Target, the ribosomal processing cysteine protease Prp from Eubacteriaceae: MITCNFQREDGMIKSLVVNGHSGYDDIGKDIVCAAVSTLTISAINGLLEYVKLEFYYKVNEDGFLEFRIPEIYDDKQFTKAKAILETLYLGLKSIEKEYESYVKVVG

Starting nanobody (VHH), numbered sequentially: QVQLVESGGGLVQPRGSLRLSCAASGFTSSILLESWYRQAPGKEREMVSTILVMTGHTNYSDSVKGRFTISRDNAKNTVYLHMNSLKPEDTAVYYCNAMTISGYPWGQGTQVTVSS

In silico complex, binder last:
Amino acid sequence: MITCNFQREDGMIKSLVVNGHSGYDDIGKDIVCAAVSTLTISAINGLLEYVKLEFYYKVNEDGFLEFRIPEIYDDKQFTKAKAILETLYLGLKSIEKEYESYVKVVG
Amino acid sequence: QVQLVESGGGLVQPRGSLRLSCAASGFTSSILLESWYRQAPGKEREMVSTILVMTGHTNYSDSVKGRFTISRDNAKNTVYLHMNSLKPEDTAVYYCNAMTISGYPWGQGTQVTVSS
Repeated sequence: MITCNFQREDGMIKSLVVNGHSGYDDIGKDIVCAAVSTLTISAINGLLEYVKLEFYYKVNEDGFLEFRIPEIYDDKQFTKAKAILETLYLGLKSIEKEYESYVKVVG
Repeated sequence: QVQLVESGGGLVQPRGSLRLSCAASGFTSSILLESWYRQAPGKEREMVSTILVMTGHTNYSDSVKGRFTISRDNAKNTVYLHMNSLKPEDTAVYYCNAMTISGYPWGQGTQVTVSS
């Protein structure tokens, strides 16, 4: 099972960590892994290129992405980042709904 | 489908340099991010470096930061790992991996051996 762990502070998404269970690998899981990673990379690209935000991200040992957002003091940057991050959350929730046995969204 | 083929591994002396290549073929426009991993005997596979295809943004593990450089030739769909100041601890099989719209292909790996 893929677990997407969001951390929030005052309603604002501050981080996402995606953890995968090792040793289970079926055709459905590969498609779900790709969907989760595509949404996450799209959000990271938007934060880097559109918002011009500098932040920590990495690909972990399981090949999943994780990131953490710094404090954002500029109102326009904050609004743009929030929109991107909430869109990511909604996208992952939609995947969870369709693939309940394979994806869990927490936070 | 995307296929990945690594090349450029070999035997090198400590403090030497080596360049690895990872050539992608197939549905290469689906590639979002490419990574180098390595696995030493008896150890877990570990991330070495990543590159975001759209932006060129790169990340490195702490163990290679300042010594290794990842780059991508978009026209050739080829990712490189430039390894400098090599240490015996860098001895491993090096794997290329891609995150794509449709999956997570891996290459077969290329052996890098740093002699003592």

Every structure and outcome here is a computed prediction, and none comes from measurement.

## Variant 1: L52K+I101L

For L52K+I101L, predicted binding to the target is much lower. In the starting design, which is the first template, binder L52 in CDR2 rests against target Y57, while binder I101 in CDR3 only grazes target A34 and T38. The variant cannot be placed reliably on the target. Putting a charge at a hydrophobic contact is a plausible cause, but the two mutations are not separated.

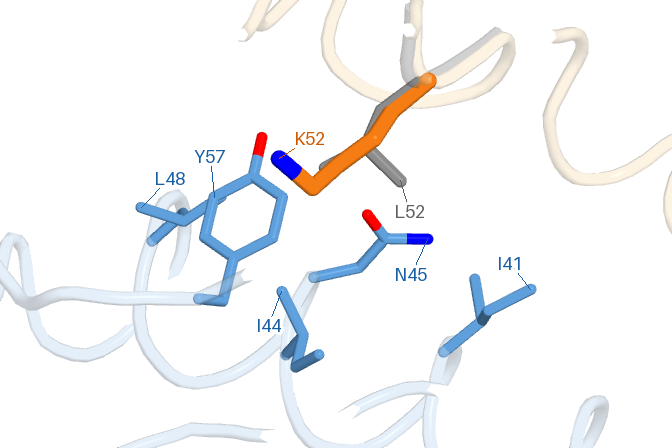
L52K laid onto the template's pose, with the old side chain in gray, the new one in orange and target I41, I44, N45, L48 and Y57 in blue. In every panel, a dashed line is a polar contact in that particular model; the text goes by what most predictions agree on, which may be fewer bonds.

## Variant 2: L52Y+S102N

Here's what L52Y+S102N does to this binder: it sharply lowers predicted affinity. Binder S102 in CDR3 makes only marginal contact with target A34, and the variant again has no dependable bound structure. Tyrosine may be too bulky for leucine's place beside target Y57, though S102N could contribute.

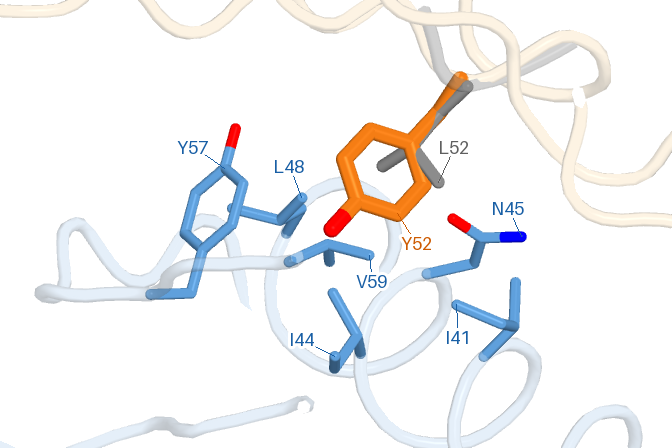
L52Y, shown with target I41, I44, N45, L48, Y57 and V59.

## Variant 3: T55V

Swapping in T55V is predicted to make the nanobody a stronger binder. This CDR2 position lies against target N45 and E49 both before and after. Valine replaces threonine's hydroxyl with a methyl, so the site seems to prefer nonpolar packing despite its polar neighbors. The gain comes even though binder M54 loses contact with target N45 and binder M99 with target F64. This variant becomes the template.

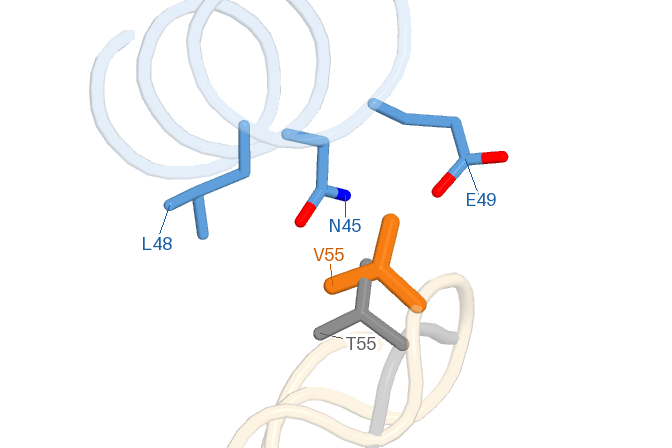
T55V beside target N45, L48 and E49.

## Variant 4: V55T+M99S

Predicted effect on affinity, V55T+M99S: detrimental. The restored threonine keeps its contact with target E49 but not N45. In CDR3, M99 packs against target I41, V59 and L65, whereas serine scarcely reaches I41. Lost hydrophobic packing probably matters, but the reversion at 55 could also account for the decline.

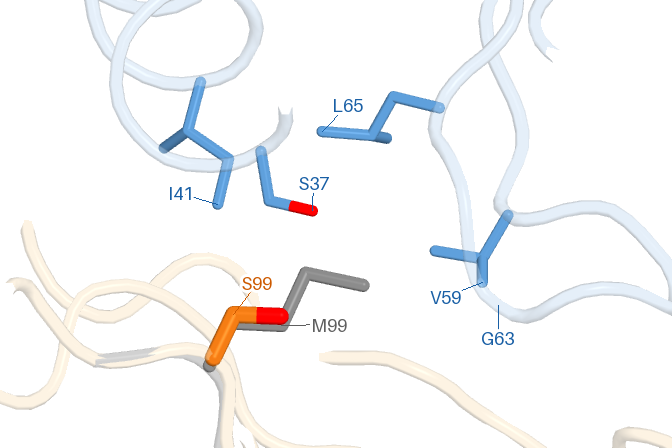
M99S with target S37, I41, V59, G63 and L65.

## Variant 5: T50K

For T50K, the model expects binding to fall steeply. Binder T50 in CDR2 sits against target V59, and lysine instead hydrogen-bonds to that residue's backbone. Some contacts appear elsewhere, but binder N59 loses its hydrogen bond to the target Y57 backbone, and binder L32 and M99 lose their packing with target T38 and V59, respectively. The long, charged side chain appears to unsettle the surrounding interface.

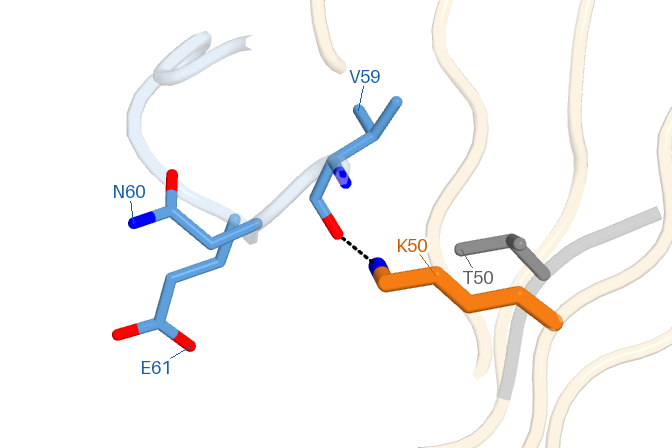
T50K near target V59, N60 and E61.

## Variant 6: G103A

For G103A, computed binding to the target is lower. Glycine and alanine at this CDR3 position both just brush target G28 and A34, so the contacts do not explain the result. The loop may need glycine's backbone freedom.

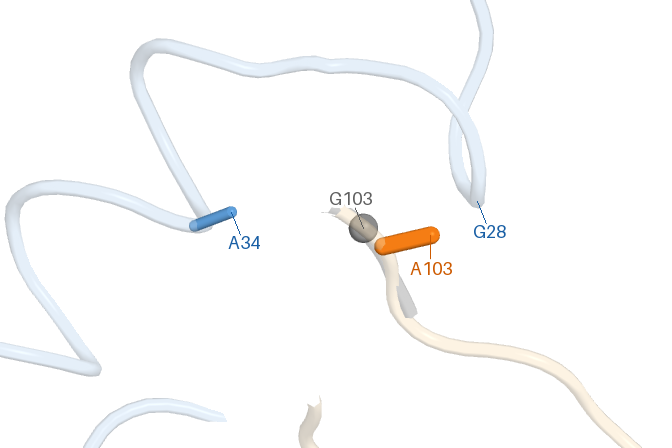
G103A next to target G28 and A34.

## Variant 7: L52Q

Here's what L52Q does in the model: it greatly lowers affinity. With this mutation alone, no reliable binding arrangement emerges. Glutamine is close to leucine in size but polar, which suggests that the contact with target Y57 needs a hydrophobic side chain.

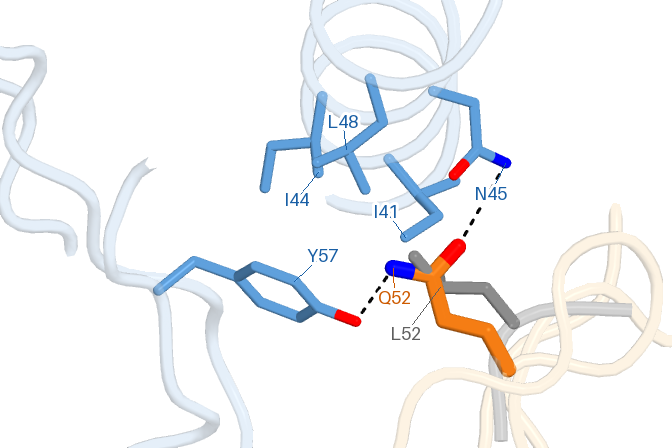
L52Q among target I41, I44, N45, L48 and Y57.

## Variant 8: V55I

Swapping in V55I is expected to leave the nanobody about as good a binder as before. Isoleucine keeps valine's contacts with target N45 and E49 and also reaches L48. The site evidently has room for a larger branched hydrophobe, but the extra contact brings no clear benefit. The template keeps V55.

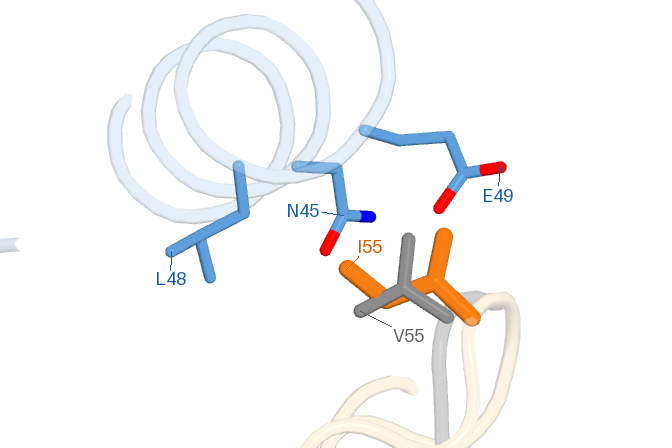
V55I with target N45, L48 and E49.

## Variant 9: H57S

Modelled effect on affinity, H57S: beneficial. Binder H57 in CDR2 packs against target L48 and Y57 and hydrogen-bonds to the tyrosine. Serine gives up L48 but retains both interactions with target Y57, and binder M54 regains contact with target N45. A smaller side chain that preserves the hydrogen bond may let the loop settle better. H57S joins T55V in the template.

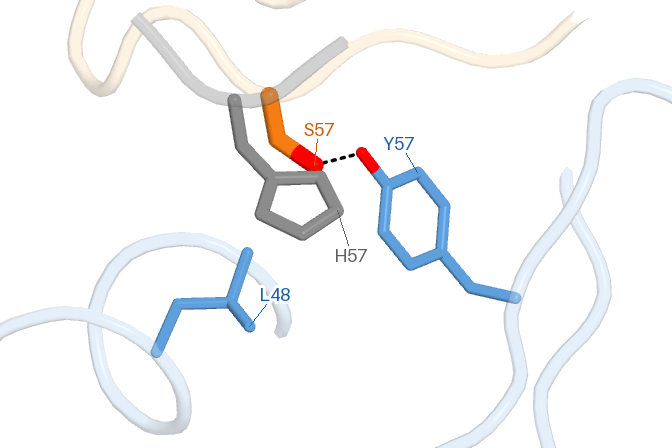
H57S beside target L48 and Y57.

## Variant 10: L52Y

For L52Y, the model expects binding to fall sharply. Leucine's packing against target Y57 gives way to a complex that cannot be modelled with confidence. Tyrosine is enough to do this without S102N, which supports the idea that an aromatic ring fits this site poorly.

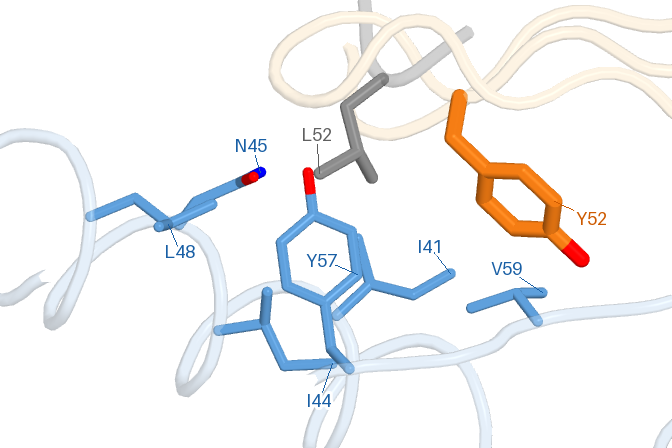
L52Y among target I41, I44, N45, L48, Y57 and V59.

## Variant 11: S57P

For S57P, predicted binding to the target is far lower. Proline cannot make serine's hydrogen bond to target Y57 and holds no consistent target contact. Binder N59 also loses its bond to the target Y57 backbone, while binder V55, T58 and N59 pick up new packing. This pattern suggests that proline's rigid ring shifts how CDR2 meets the target.

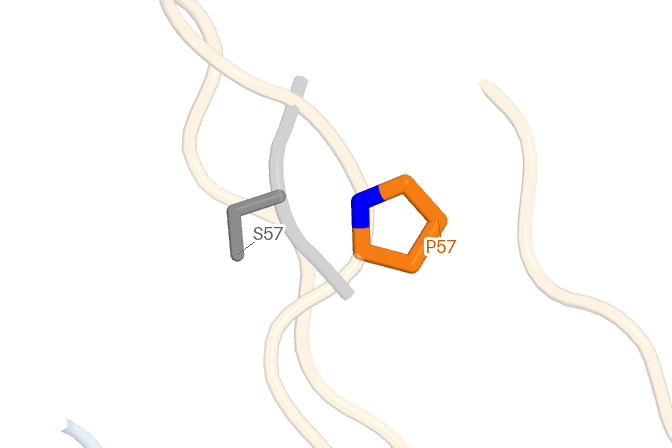
S57P with the old binder laid onto the new pose, and no target residue near enough to draw.

## Variant 12: S57L

Here's what S57L does to this binder: it cuts computed affinity severely. The variant has no trustworthy placement, so its contacts are unknown. Leucine's side chain cannot hydrogen-bond to target Y57 as histidine and serine do, which is a likely reason.

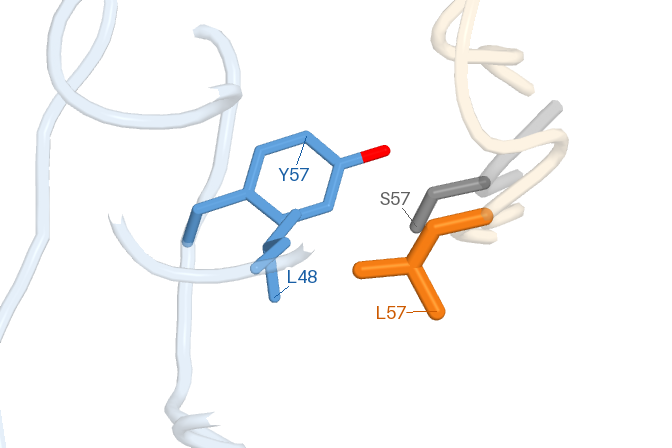
S57L with target L48 and Y57.

## Variant 13: T58V+G103K

Swapping in T58V+G103K is predicted to leave a weaker binder. Both positions stay peripheral: binder 58 in CDR2 skims target Y57 before and after, and K103 adds only a faint touch of target G28 to that of A34. Elsewhere, binder L33 gains packing with target I41 and L65, while binder M54, S57 and M99 lose theirs with target N45, Y57 and V59, respectively. Removing the glycine is a suspect, given G103A, but neither mutation is tested alone.

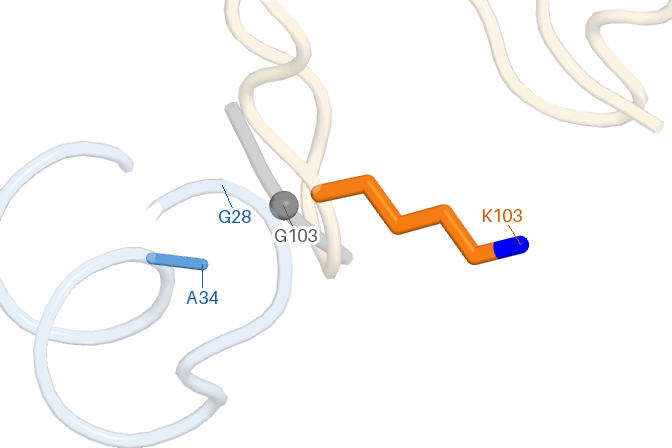
G103K near target G28 and A34.

## Variant 14: V55T

Expected effect on affinity, V55T: strongly detrimental. Threonine still lies against target N45 and E49, but binder S57 no longer packs with target Y57. The contacts change little for so large a drop, although the direction agrees with a preference for a nonpolar side chain at 55.

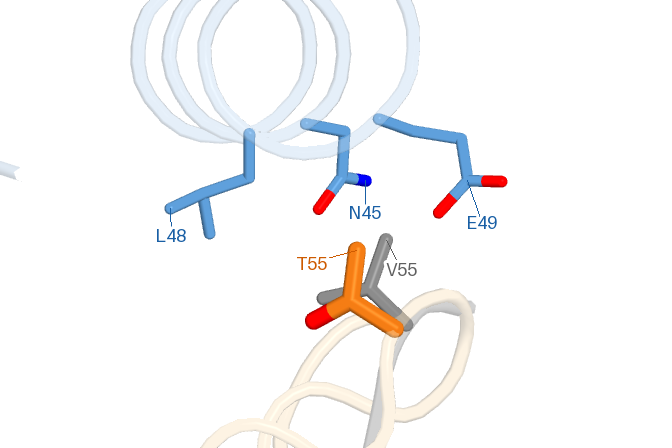
V55T beside target N45, L48 and E49.

## Variant 15: I101V+Y104H

For I101V+Y104H, the model expects binding to rise. Binder V101, like isoleucine, only grazes target A34 and T38. Further along CDR3, Y104 packs against target C33 and S37 and hydrogen-bonds to S37 and the C33 backbone. Histidine keeps the C33 packing and the S37 bond, and its own backbone now bonds to that of target G28. This new bond may explain the gain, but I101V cannot be ruled out. Both mutations enter the template.

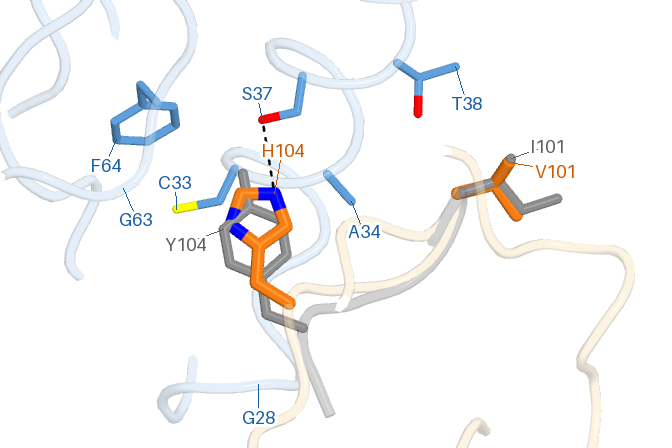
Y104H and I101V with target G28, C33, A34, S37, T38, G63 and F64.

## Variant 16: L33F+G103E

For L33F+G103E, modelled binding to the target is much lower. Binder L33 in CDR1 contacts target V59 and L65, and phenylalanine adds I41. However, binder M99 loses target I41 and V59, and binder H104 loses target C33. E103 gives up glycine's light contact with target G28 and D30. The ring may displace M99, or glutamate may strain CDR3 or be repelled by target D30; this variant cannot distinguish these causes.

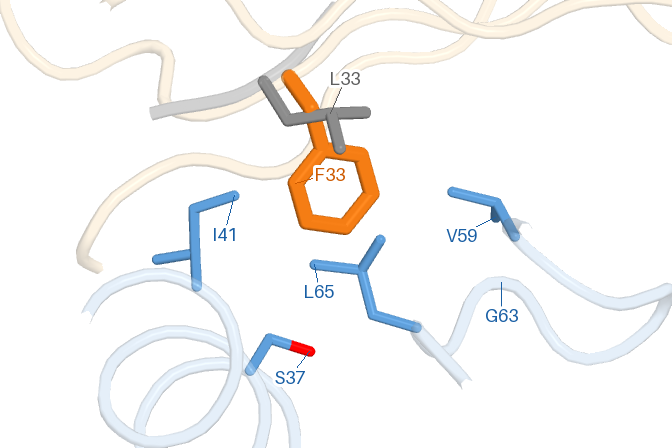
L33F among target S37, I41, V59, G63 and L65.

## Variant 17: S102D

Here's what S102D does to this binder: it keeps predicted affinity roughly unchanged. Serine lightly touches target G28 through I31 and A34, and aspartate does the same apart from G28. Such a loosely engaged position appears to tolerate a charge. The template keeps S102.

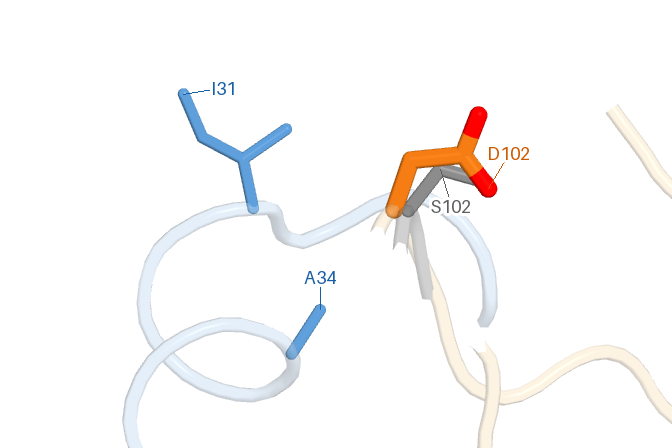
S102D next to target I31 and A34.

## Final design and what Prp favors

The best design is variant 15, which carries T55V+H57S+I101V+Y104H relative to the start. It is predicted to bind far better than the starting nanobody, and its interface is modelled with confidence.

Final sequence: QVQLVESGGGLVQPRGSLRLSCAASGFTSSILLESWYRQAPGKEREMVSTILVMVGSTNYSDSVKGRFTISRDNAKNTVYLHMNSLKPEDTAVYYCNAMTVSGHPWGQGTQVTVSS

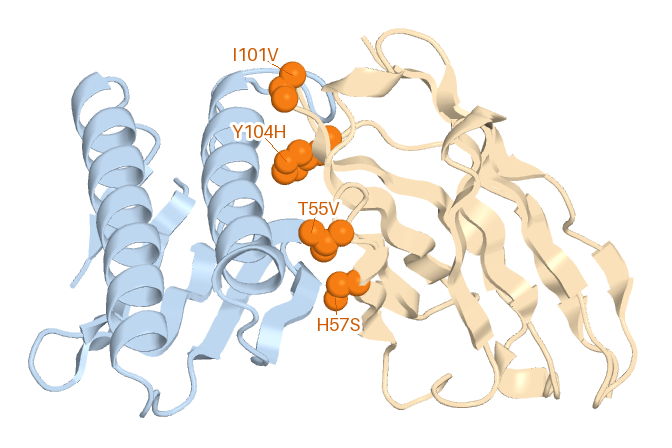
The whole final complex, with the target in pale blue, the binder in pale orange and the side chains that differ from the start as orange spheres.

The predictions favor a binder that covers the target's helix and strand residues with moderately sized, mostly nonpolar side chains. Binder L32 meets target T38 and I41, L33 meets target V59 and L65, T50 meets target V59, and M99 meets target I41 and V59. Binder M54 lies against target N45, and position 55 does best with valine or isoleucine against target N45 and E49.

Target Y57 is the main partner of CDR2. Around it, the predictions favor leucine at binder 52, a small hydrogen-bonding residue such as serine at 57, and an intact bond from binder N59 to the target backbone. In CDR3 they favor glycine at 103 and, tested only alongside V101, histidine at 104 engaging target G28, C33 and S37. Binder position 102 accepts serine or aspartate.

The predictions argue against polar, charged or aromatic replacements at binder 52, lysine at 50, threonine at 55, proline or leucine at 57, and adding a side chain at 103. M99S and L33F are also suspect, though each appears only with another mutation. A new contact is no guarantee of better predicted binding, especially when it comes at the expense of existing ones.